# Reshaping a minibinder against an OB-fold protein

The surface this binder covers is a set of β-strands and neighboring loops on an OB-fold domain-containing protein from Solirubrobacterales. Valine, leucine and methionine form a nonpolar patch there, with tyrosines and arginines around it.

Target sequence, possibly one domain of the protein: MEPSPAAVVAEHAAHGRLAFQRDREGRAVWPPRVGGFTWAVSAGRGAVYASTTARPRGEEPYDVSLIDLDEGFRIMSRVVGAPVAIGTRVRAVWQDGLVLFEADPDRSAEVAGPSPR

Starting minibinder, 92 residues: MSFAERMMRLIEEAFESEDFEPVEEALDEASREELESFIREITEHIRSVKNGRLEVDREYDPEEDPPSGGGINFYAMVEVFLADAYRRLLEQ

Computed backbone of the complex, before any changes:
């Protein structure tokens, strides 16, 4: 019996890998779904597409960002050391099985444009 | 229903399902006027909630609830999609 898409993602996350899917044309698919999709592992590099600072009452402010992964999918996550400018190059880091992102020091001098939609 | 109301419903569904692609599709299809109305109306909605002028219709106060399974509360998710909409307006 095949594991659910969520279980596949969780297993990869436990090993510091960001799994995603591709369709028959090779286009990235997120969130993962049952069906005729193939699995792949992201290199964990991308750019900030949109970002905000959430300021809930009675809690510490935190970052919420949309990250465009270089493989062509977008995920919602947080950037450690935010705020960062839109287009900032980022790389995946892992905390307690959760993918987060940080400014990519090898690429921080260059700002990538957003992926077209 | 207004575009802003439709967007809030889509975001609420994405909050529960953790699939925000329908939100992005709606933003992709939106006119400039629709994006502007979403930003204006929902920014005022959030300000009204935070100022105590409007009680939210949810079972809990999203500002005080623990984060959902991804660690992001509902109004934080709304705010990132406002930023997304604003970016789209700037992209001429």
């Amino acid at each position: 019996m095949e594991p659910s898409p969520a279980a596949v993602v969780a297993e990869h996350a436990a090993h510091g890998r960001l799994a995603f899917q591709r369709d028959r044309e090779g286009r990235a698919v997120w969130p993962p779904r049952v069906g005729g999709f193939t699995w792949a592992v992201s290199a964990g590099r991308g750019a900030v597409y949109a970002s905000t600072t959430a300021r809930p009452r009675g809690e510490e402010p935190y970052d919420v960002s949309l990250i465009d992964l270089d493989e062509g999918f977008r995920i919602m996550s947080r950037v450690v050391g935010a705020p960062v400018a839109i287009g900032t190059r980022v790389r995946a880091v892992w905390q307690d099985g959760l993918v987060l992102f940080e400014a990519d020091p090898d690429r921080s001098a260059e700002v990538a444009g957003p992926s077209p939609r | 229903m207004s575009f802003a109301e439709r967007m809030m419903r889509l975001i609420e569904e994405a909050f529960e399902s953790e699939d925000f692609e329908p939100v992005e599709e709606a933003l992709d299809e939106a006119s400039r006027e629709e994006l502007e109305s979403f930003i204006r109306e929902i920014t005022e909605h959030i300000r009204s909630v935070k100022n105590g002028r409007l009680e939210v219709d949810r079972e809990y106060d999203p500002e005080e609830d623990p984060p959902s399974g991804g660690g992001i509360n509902f109004y934080a998710m709304v705010e990132v999609f406002l930023a997304d909409a604003y970016r789209r307006l700037l992209e001429q």

The binder's helix 4 lies against the strands, with M77, V80 and F81 on the patch formed by target V64, L66 and M76. Helix 2 adds F20 and two glutamates, and the loop before helix 4 adds I72 and N73. Below, residues belong to the binder unless labeled as the target's.

All structures and outcomes here are computed predictions, not measurements, and real binding may differ. Each design is made from, and compared with, the best one so far, called the parent sequence.

## 1. N73→S

Loop residue N73 makes a backbone hydrogen bond to target Y62. Serine is favored by the calculation and is carried forward. S73 keeps that bond, as expected for a main-chain interaction, while G71 loses its bond to target R78 and A76 its packing against target Y62. These contacts do not explain the gain.

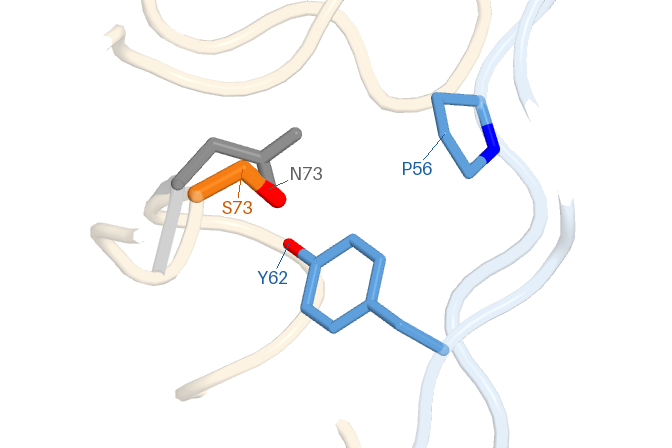
N73→S near target P56 and Y62, with the old side chain gray, the new one orange and target residues blue. Dashes in these pictures mark polar contacts in a single prediction; the text goes by what most predictions agree on, which may be fewer bonds.

## 2. E79→M + E91→D

In helix 4, E79 rests against target T52, and E91 has no consistent partner. The design scores far below the parent sequence and is dropped. It cannot be placed reliably on the target. Aspartate's weak helix propensity may contribute, but neither substitution is tested alone.

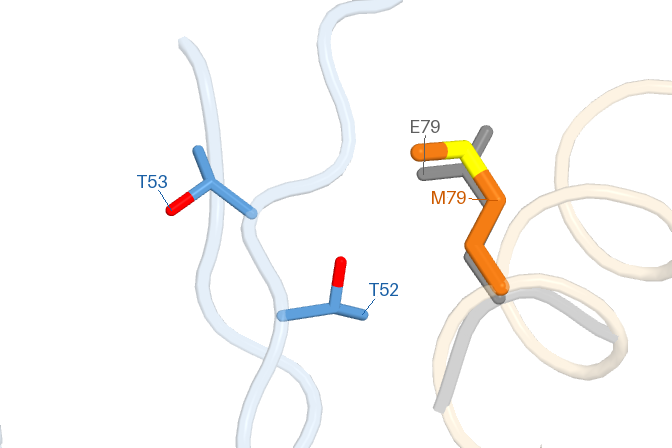
E79→M beside target T52 and T53.

## 3. E24→R + R87→F

E24, in helix 2, forms salt bridges with target R74 and R117. R87, in helix 4, hydrogen-bonds to the backbone of target Y49 and lies against target Y49 and I86. The calculation strongly disfavors the pair and finds no dependable binding mode. Arginine would face like charges, and a phenyl ring cannot supply the hydrogen bond, so either could be responsible.

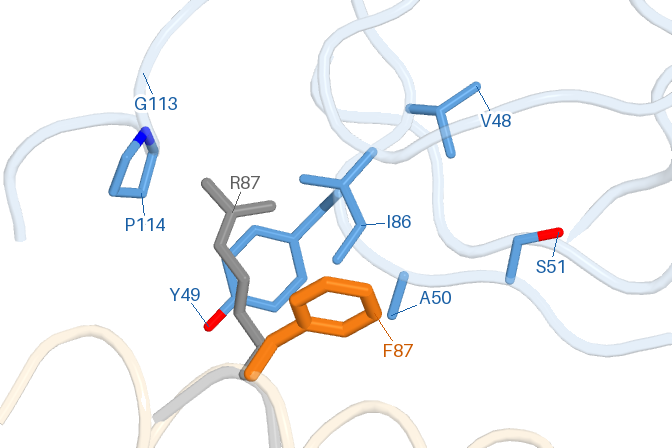
R87→F with target Y49, I86 and their neighbors.

## 4. F20→I + G71→W + V80→Y

F20 covers target L66, R74, I75 and M76, and loop residue G71 grazes target Y62. V80 nestles among target S51, T52, V64, S65 and M76. This combination scores far below the parent sequence, and its placement is uncertain. Tyrosine may be too large for the valine's site, or tryptophan may distort the loop, but the effects cannot be separated.

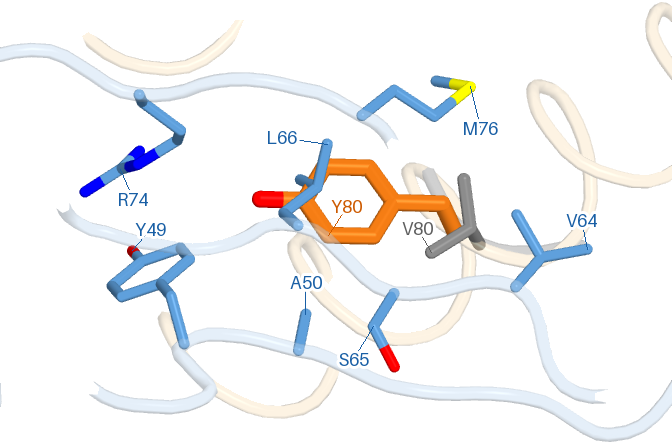
V80→Y among target V64, S65, L66 and M76.

## 5. E24→R

This substitution alone reverses the charge that pairs with target R74 and R117. It is strongly disfavored, and no convincing complex emerges. The likely cause is that attraction becomes repulsion. E24→R is thus enough to account for design 3, leaving the effect of R87→F unknown.

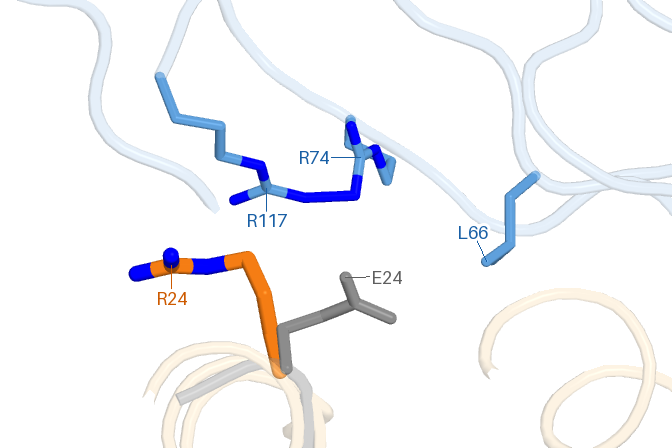
E24→R near target L66, R74 and R117.

## 6. E21→S

E21, also in helix 2, forms a salt bridge with target R33. The serine design scores above the parent sequence and replaces it. S21 only brushes target P31 and R33, so no new contact explains the result. Exposed salt bridges often contribute little because water competes for both partners, and this one appears dispensable.

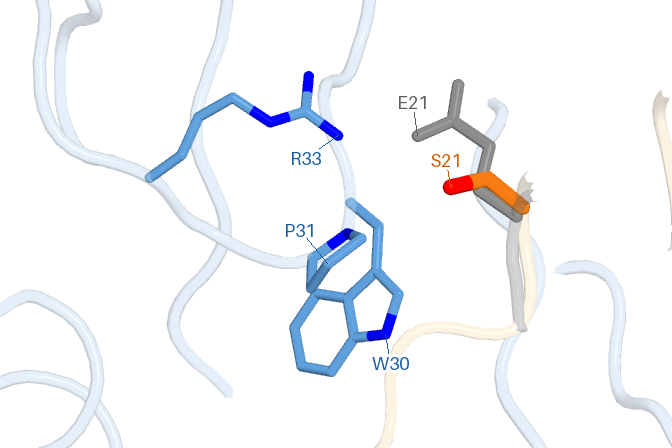
E21→S beside target W30, P31 and R33.

## 7. S21→T + R87→E + E91→D

S21 lightly contacts target P31 and R33, and E91 skims target Y49. R87 bonds to the backbone of target Y49 and packs against target Y49 and I86. Together the substitutions score far below the parent sequence, with no trustworthy arrangement of the chains. Glutamate cannot donate a hydrogen bond as arginine does, which is one possible cause.

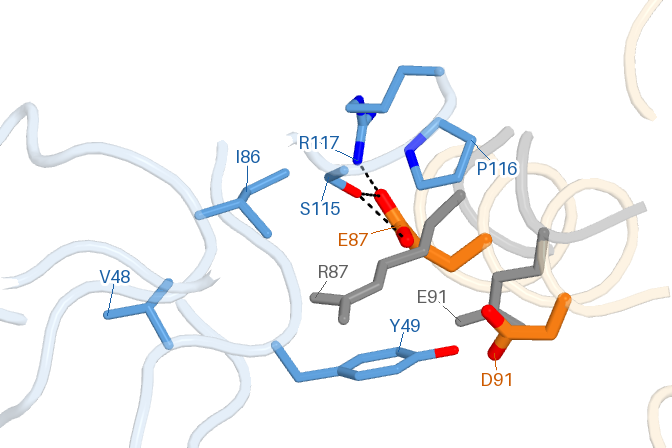
R87→E + E91→D near target V48, Y49, I86 and R117.

## 8. I72→E

I72 reaches from its loop onto target V64 and M76. Glutamate here is heavily disfavored by the calculation. E72 still meets target V64 but leaves target M76, and S73 loses its backbone bond to target Y62, although F20 gains contact with target I75. Placing a charge on nonpolar surface probably carries a desolvation cost and unsettles the loop.

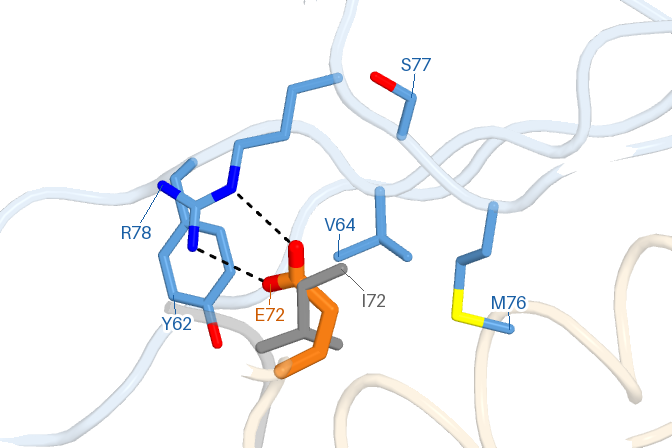
I72→E with target Y62, V64, M76, S77 and R78.

## 9. S73→Y + A76→L + R87→L

In the current parent sequence, S73 bonds to target Y62 through both backbone and side chain, and A76 in helix 4 leans on the same tyrosine. R87 engages target Y49 and I86. The design scores far below the parent sequence and has no well-defined position on the target. Two larger side chains might crowd target Y62, and leucine at 87 cannot form a side-chain hydrogen bond.

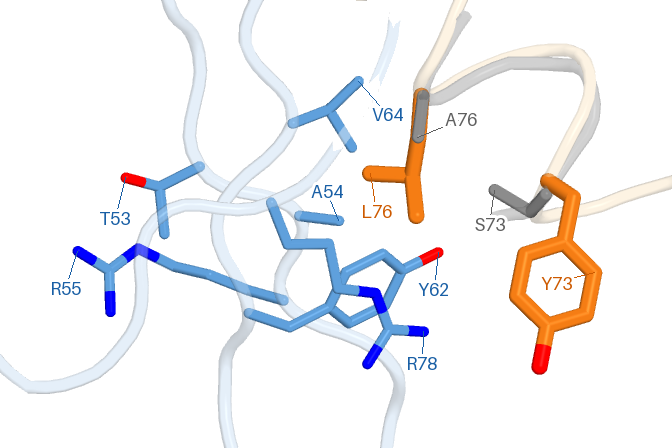
S73→Y + A76→L near target A54, Y62 and V64.

## 10. G70→E

Loop residue G70 makes only glancing contact with target R78. The design scores about level with the parent sequence, which is retained. E70 skims target R78 and L98 without forming a salt bridge, while D19 gains one with target R33. The position seems peripheral enough to accept a side chain at little cost or benefit.

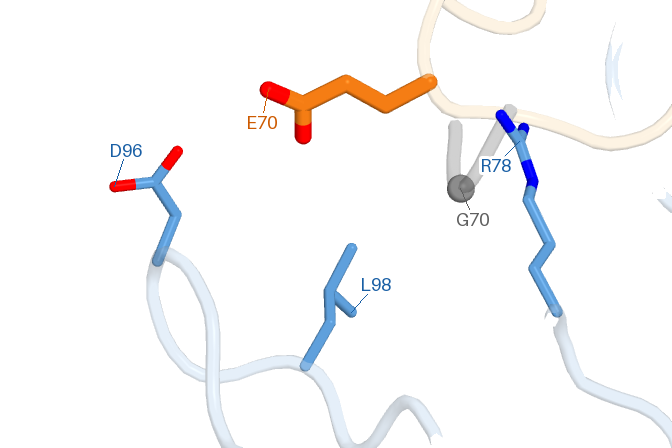
G70→E near target R78, D96 and L98.

## 11. V80→I + R87→P

V80 fits against target S51, T52, V64, S65 and L66, while R87 holds target Y49 and I86. The pair is strongly disfavored, leaving the interface unresolved. Proline this deep into helix 4 probably interrupts its backbone hydrogen bonding, and isoleucine's extra carbon may also crowd the strands.

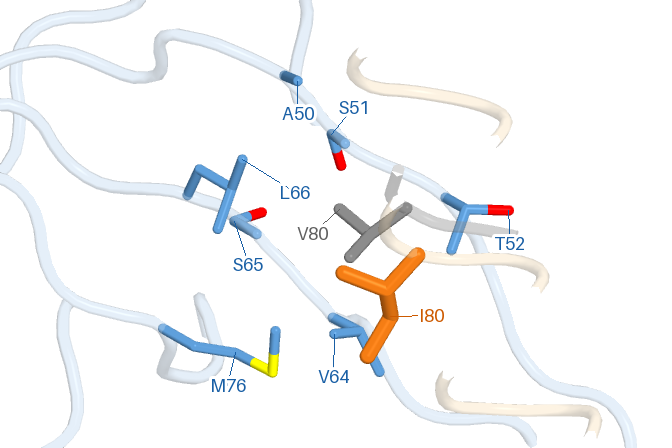
V80→I among target S51, T52, V64, S65 and L66.

## 12. E24→K

E24 is paired with target R74 in the parent sequence. With lysine, the design scores far lower and cannot be docked with confidence. Both positive replacements now give the same result on their own, supporting the inference that this position needs to complement the target's charge.

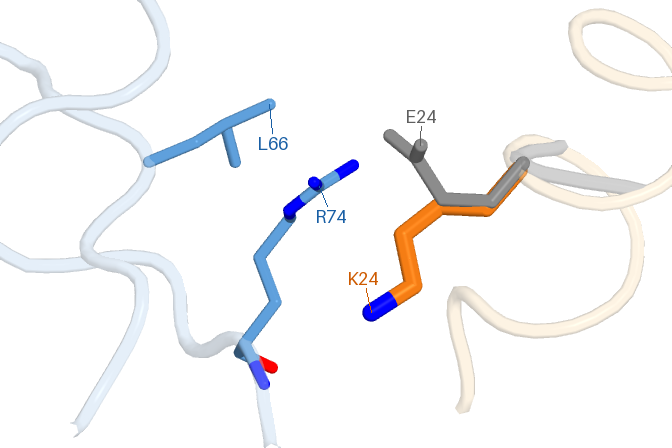
E24→K beside target L66 and R74.

## 13. I72→E + F81→W

I72 contacts target V64 and M76, and F81 in helix 4 contacts target L66 and M76. The calculation disfavors this design by a wide margin and gives no reliable complex. I72→E was already costly alone, so the result shows only that tryptophan does not rescue it.

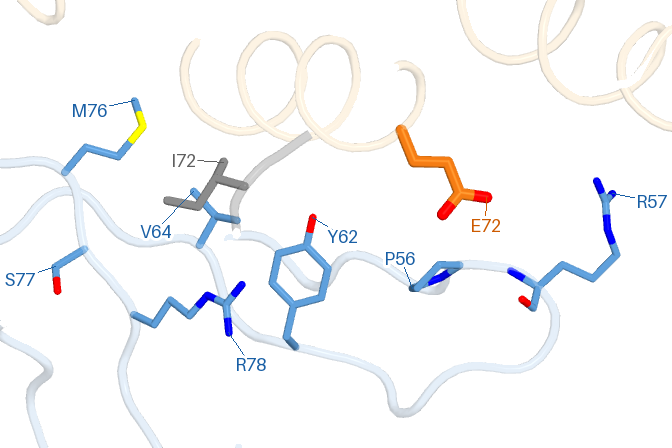
I72→E with target Y62, V64, M76 and nearby residues.

## 14. P67→Q + V80→M

Loop residue P67 has no lasting target contact, whereas V80 sits against target S51, T52, V64, S65 and L66. The result falls far below the parent sequence. M80 additionally reaches target A50 and M76, Q67 grazes target L98, and D84 gains a hydrogen bond to target Y49. However, E79 leaves target T52 and F81 leaves target L66. Methionine may wedge the helix out of position, though removing proline could also loosen the loop. Wider contact at one residue need not improve the whole interface.

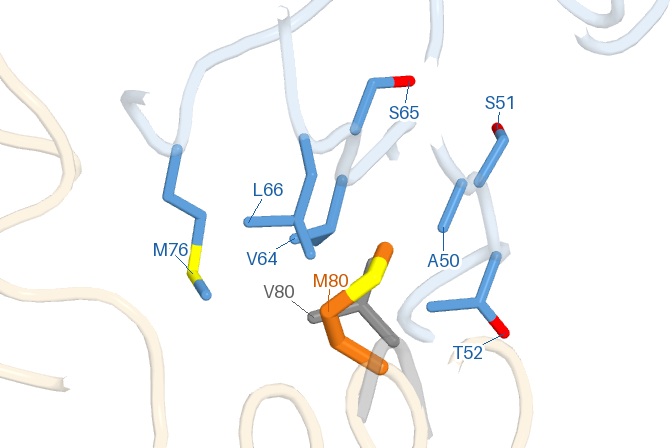
V80→M among target A50, T52, V64, L66 and M76.

## 15. F20→I + A76→P

F20 now rests on target M76, and A76 on target Y62. The calculation favors the pair, and both substitutions enter the parent sequence. I20 only lightly meets target L66, R74 and M76, while P76 packs against target A54. S21 gains a hydrogen bond to the backbone of target W30. S73 loses its side-chain bond to target Y62, and F81 its contact with target M76.

Proline is well tolerated near a helix's start and may steady helix 4, but the credit cannot be divided. The result also suggests that F20→I was not the main problem in design 4.

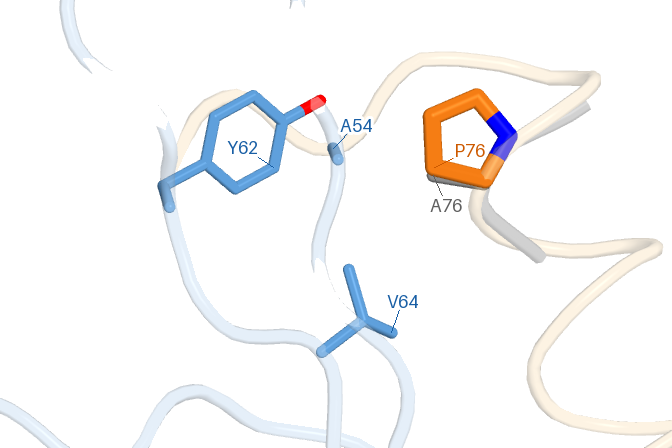
A76→P near target A54, Y62 and V64.

## 16. Y60→F + G70→N + R87→T

Loop residue Y60 has no regular target partner, and G70 brushes target R78 and L98. R87 bonds to the backbone of target Y49 and packs against target Y49 and I86. This design scores above the parent sequence, and all three substitutions are kept.

F60 stays out of the interface, and N70 grazes target M76 and L98. T87 preserves arginine's hydrogen bond and packing, E91 now bonds to and lies against target Y49, and V80 loses contact with target S51. A compact hydrogen-bond donor at 87 may leave room for E91, although its effect is not isolated.

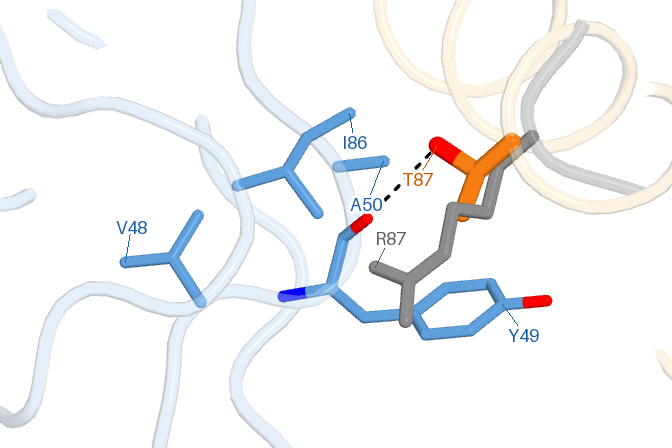
R87→T beside target V48, Y49, A50 and I86.

## What the target asks of a binder

Design 16 is the best overall and scores far above the start. It carries F20→I + E21→S + Y60→F + G70→N + N73→S + A76→P + R87→T, and its interface is predicted with confidence.

Final sequence: MSFAERMMRLIEEAFESEDISPVEEALDEASREELESFIREITEHIRSVKNGRLEVDREFDPEEDPPSGNGISFYPMVEVFLADAYTRLLEQ

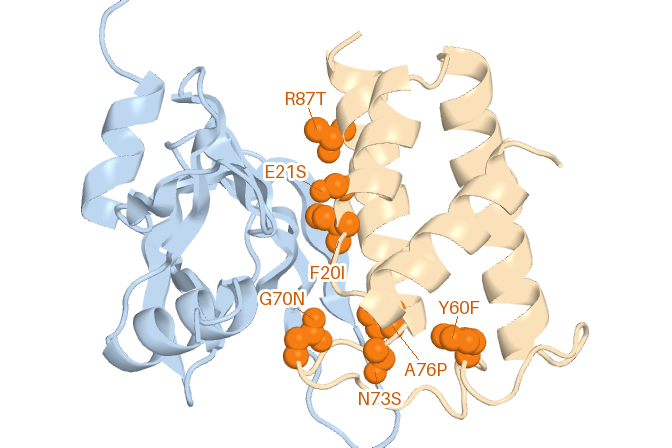
The final complex, with the target pale blue, the binder pale orange and side chains that differ from the start as orange spheres.

The predictions favor a nonpolar center, with I72, M77, V80 and F81 covering target V64, L66 and M76. Valine is the safest choice at 80, since every larger replacement was disfavored, though always alongside other substitutions.

Around that center, they favor an acidic residue at 24 facing target R74, a small residue at 73 whose backbone bonds to target Y62, and a hydrogen-bond donor at 87 for the backbone of target Y49, with D84 and E91 against that tyrosine. The edges allow more freedom: serine is preferred to glutamate at 21, position 70 accepts polar side chains, and isoleucine at 20 with proline at 76 is favored as a pair.

The clearest things to avoid are a positive charge at 24 and a negative charge at 72. With less certainty, the predictions also argue against extra bulk at 80 or beside target Y62, and against side chains at 87 that cannot donate a hydrogen bond.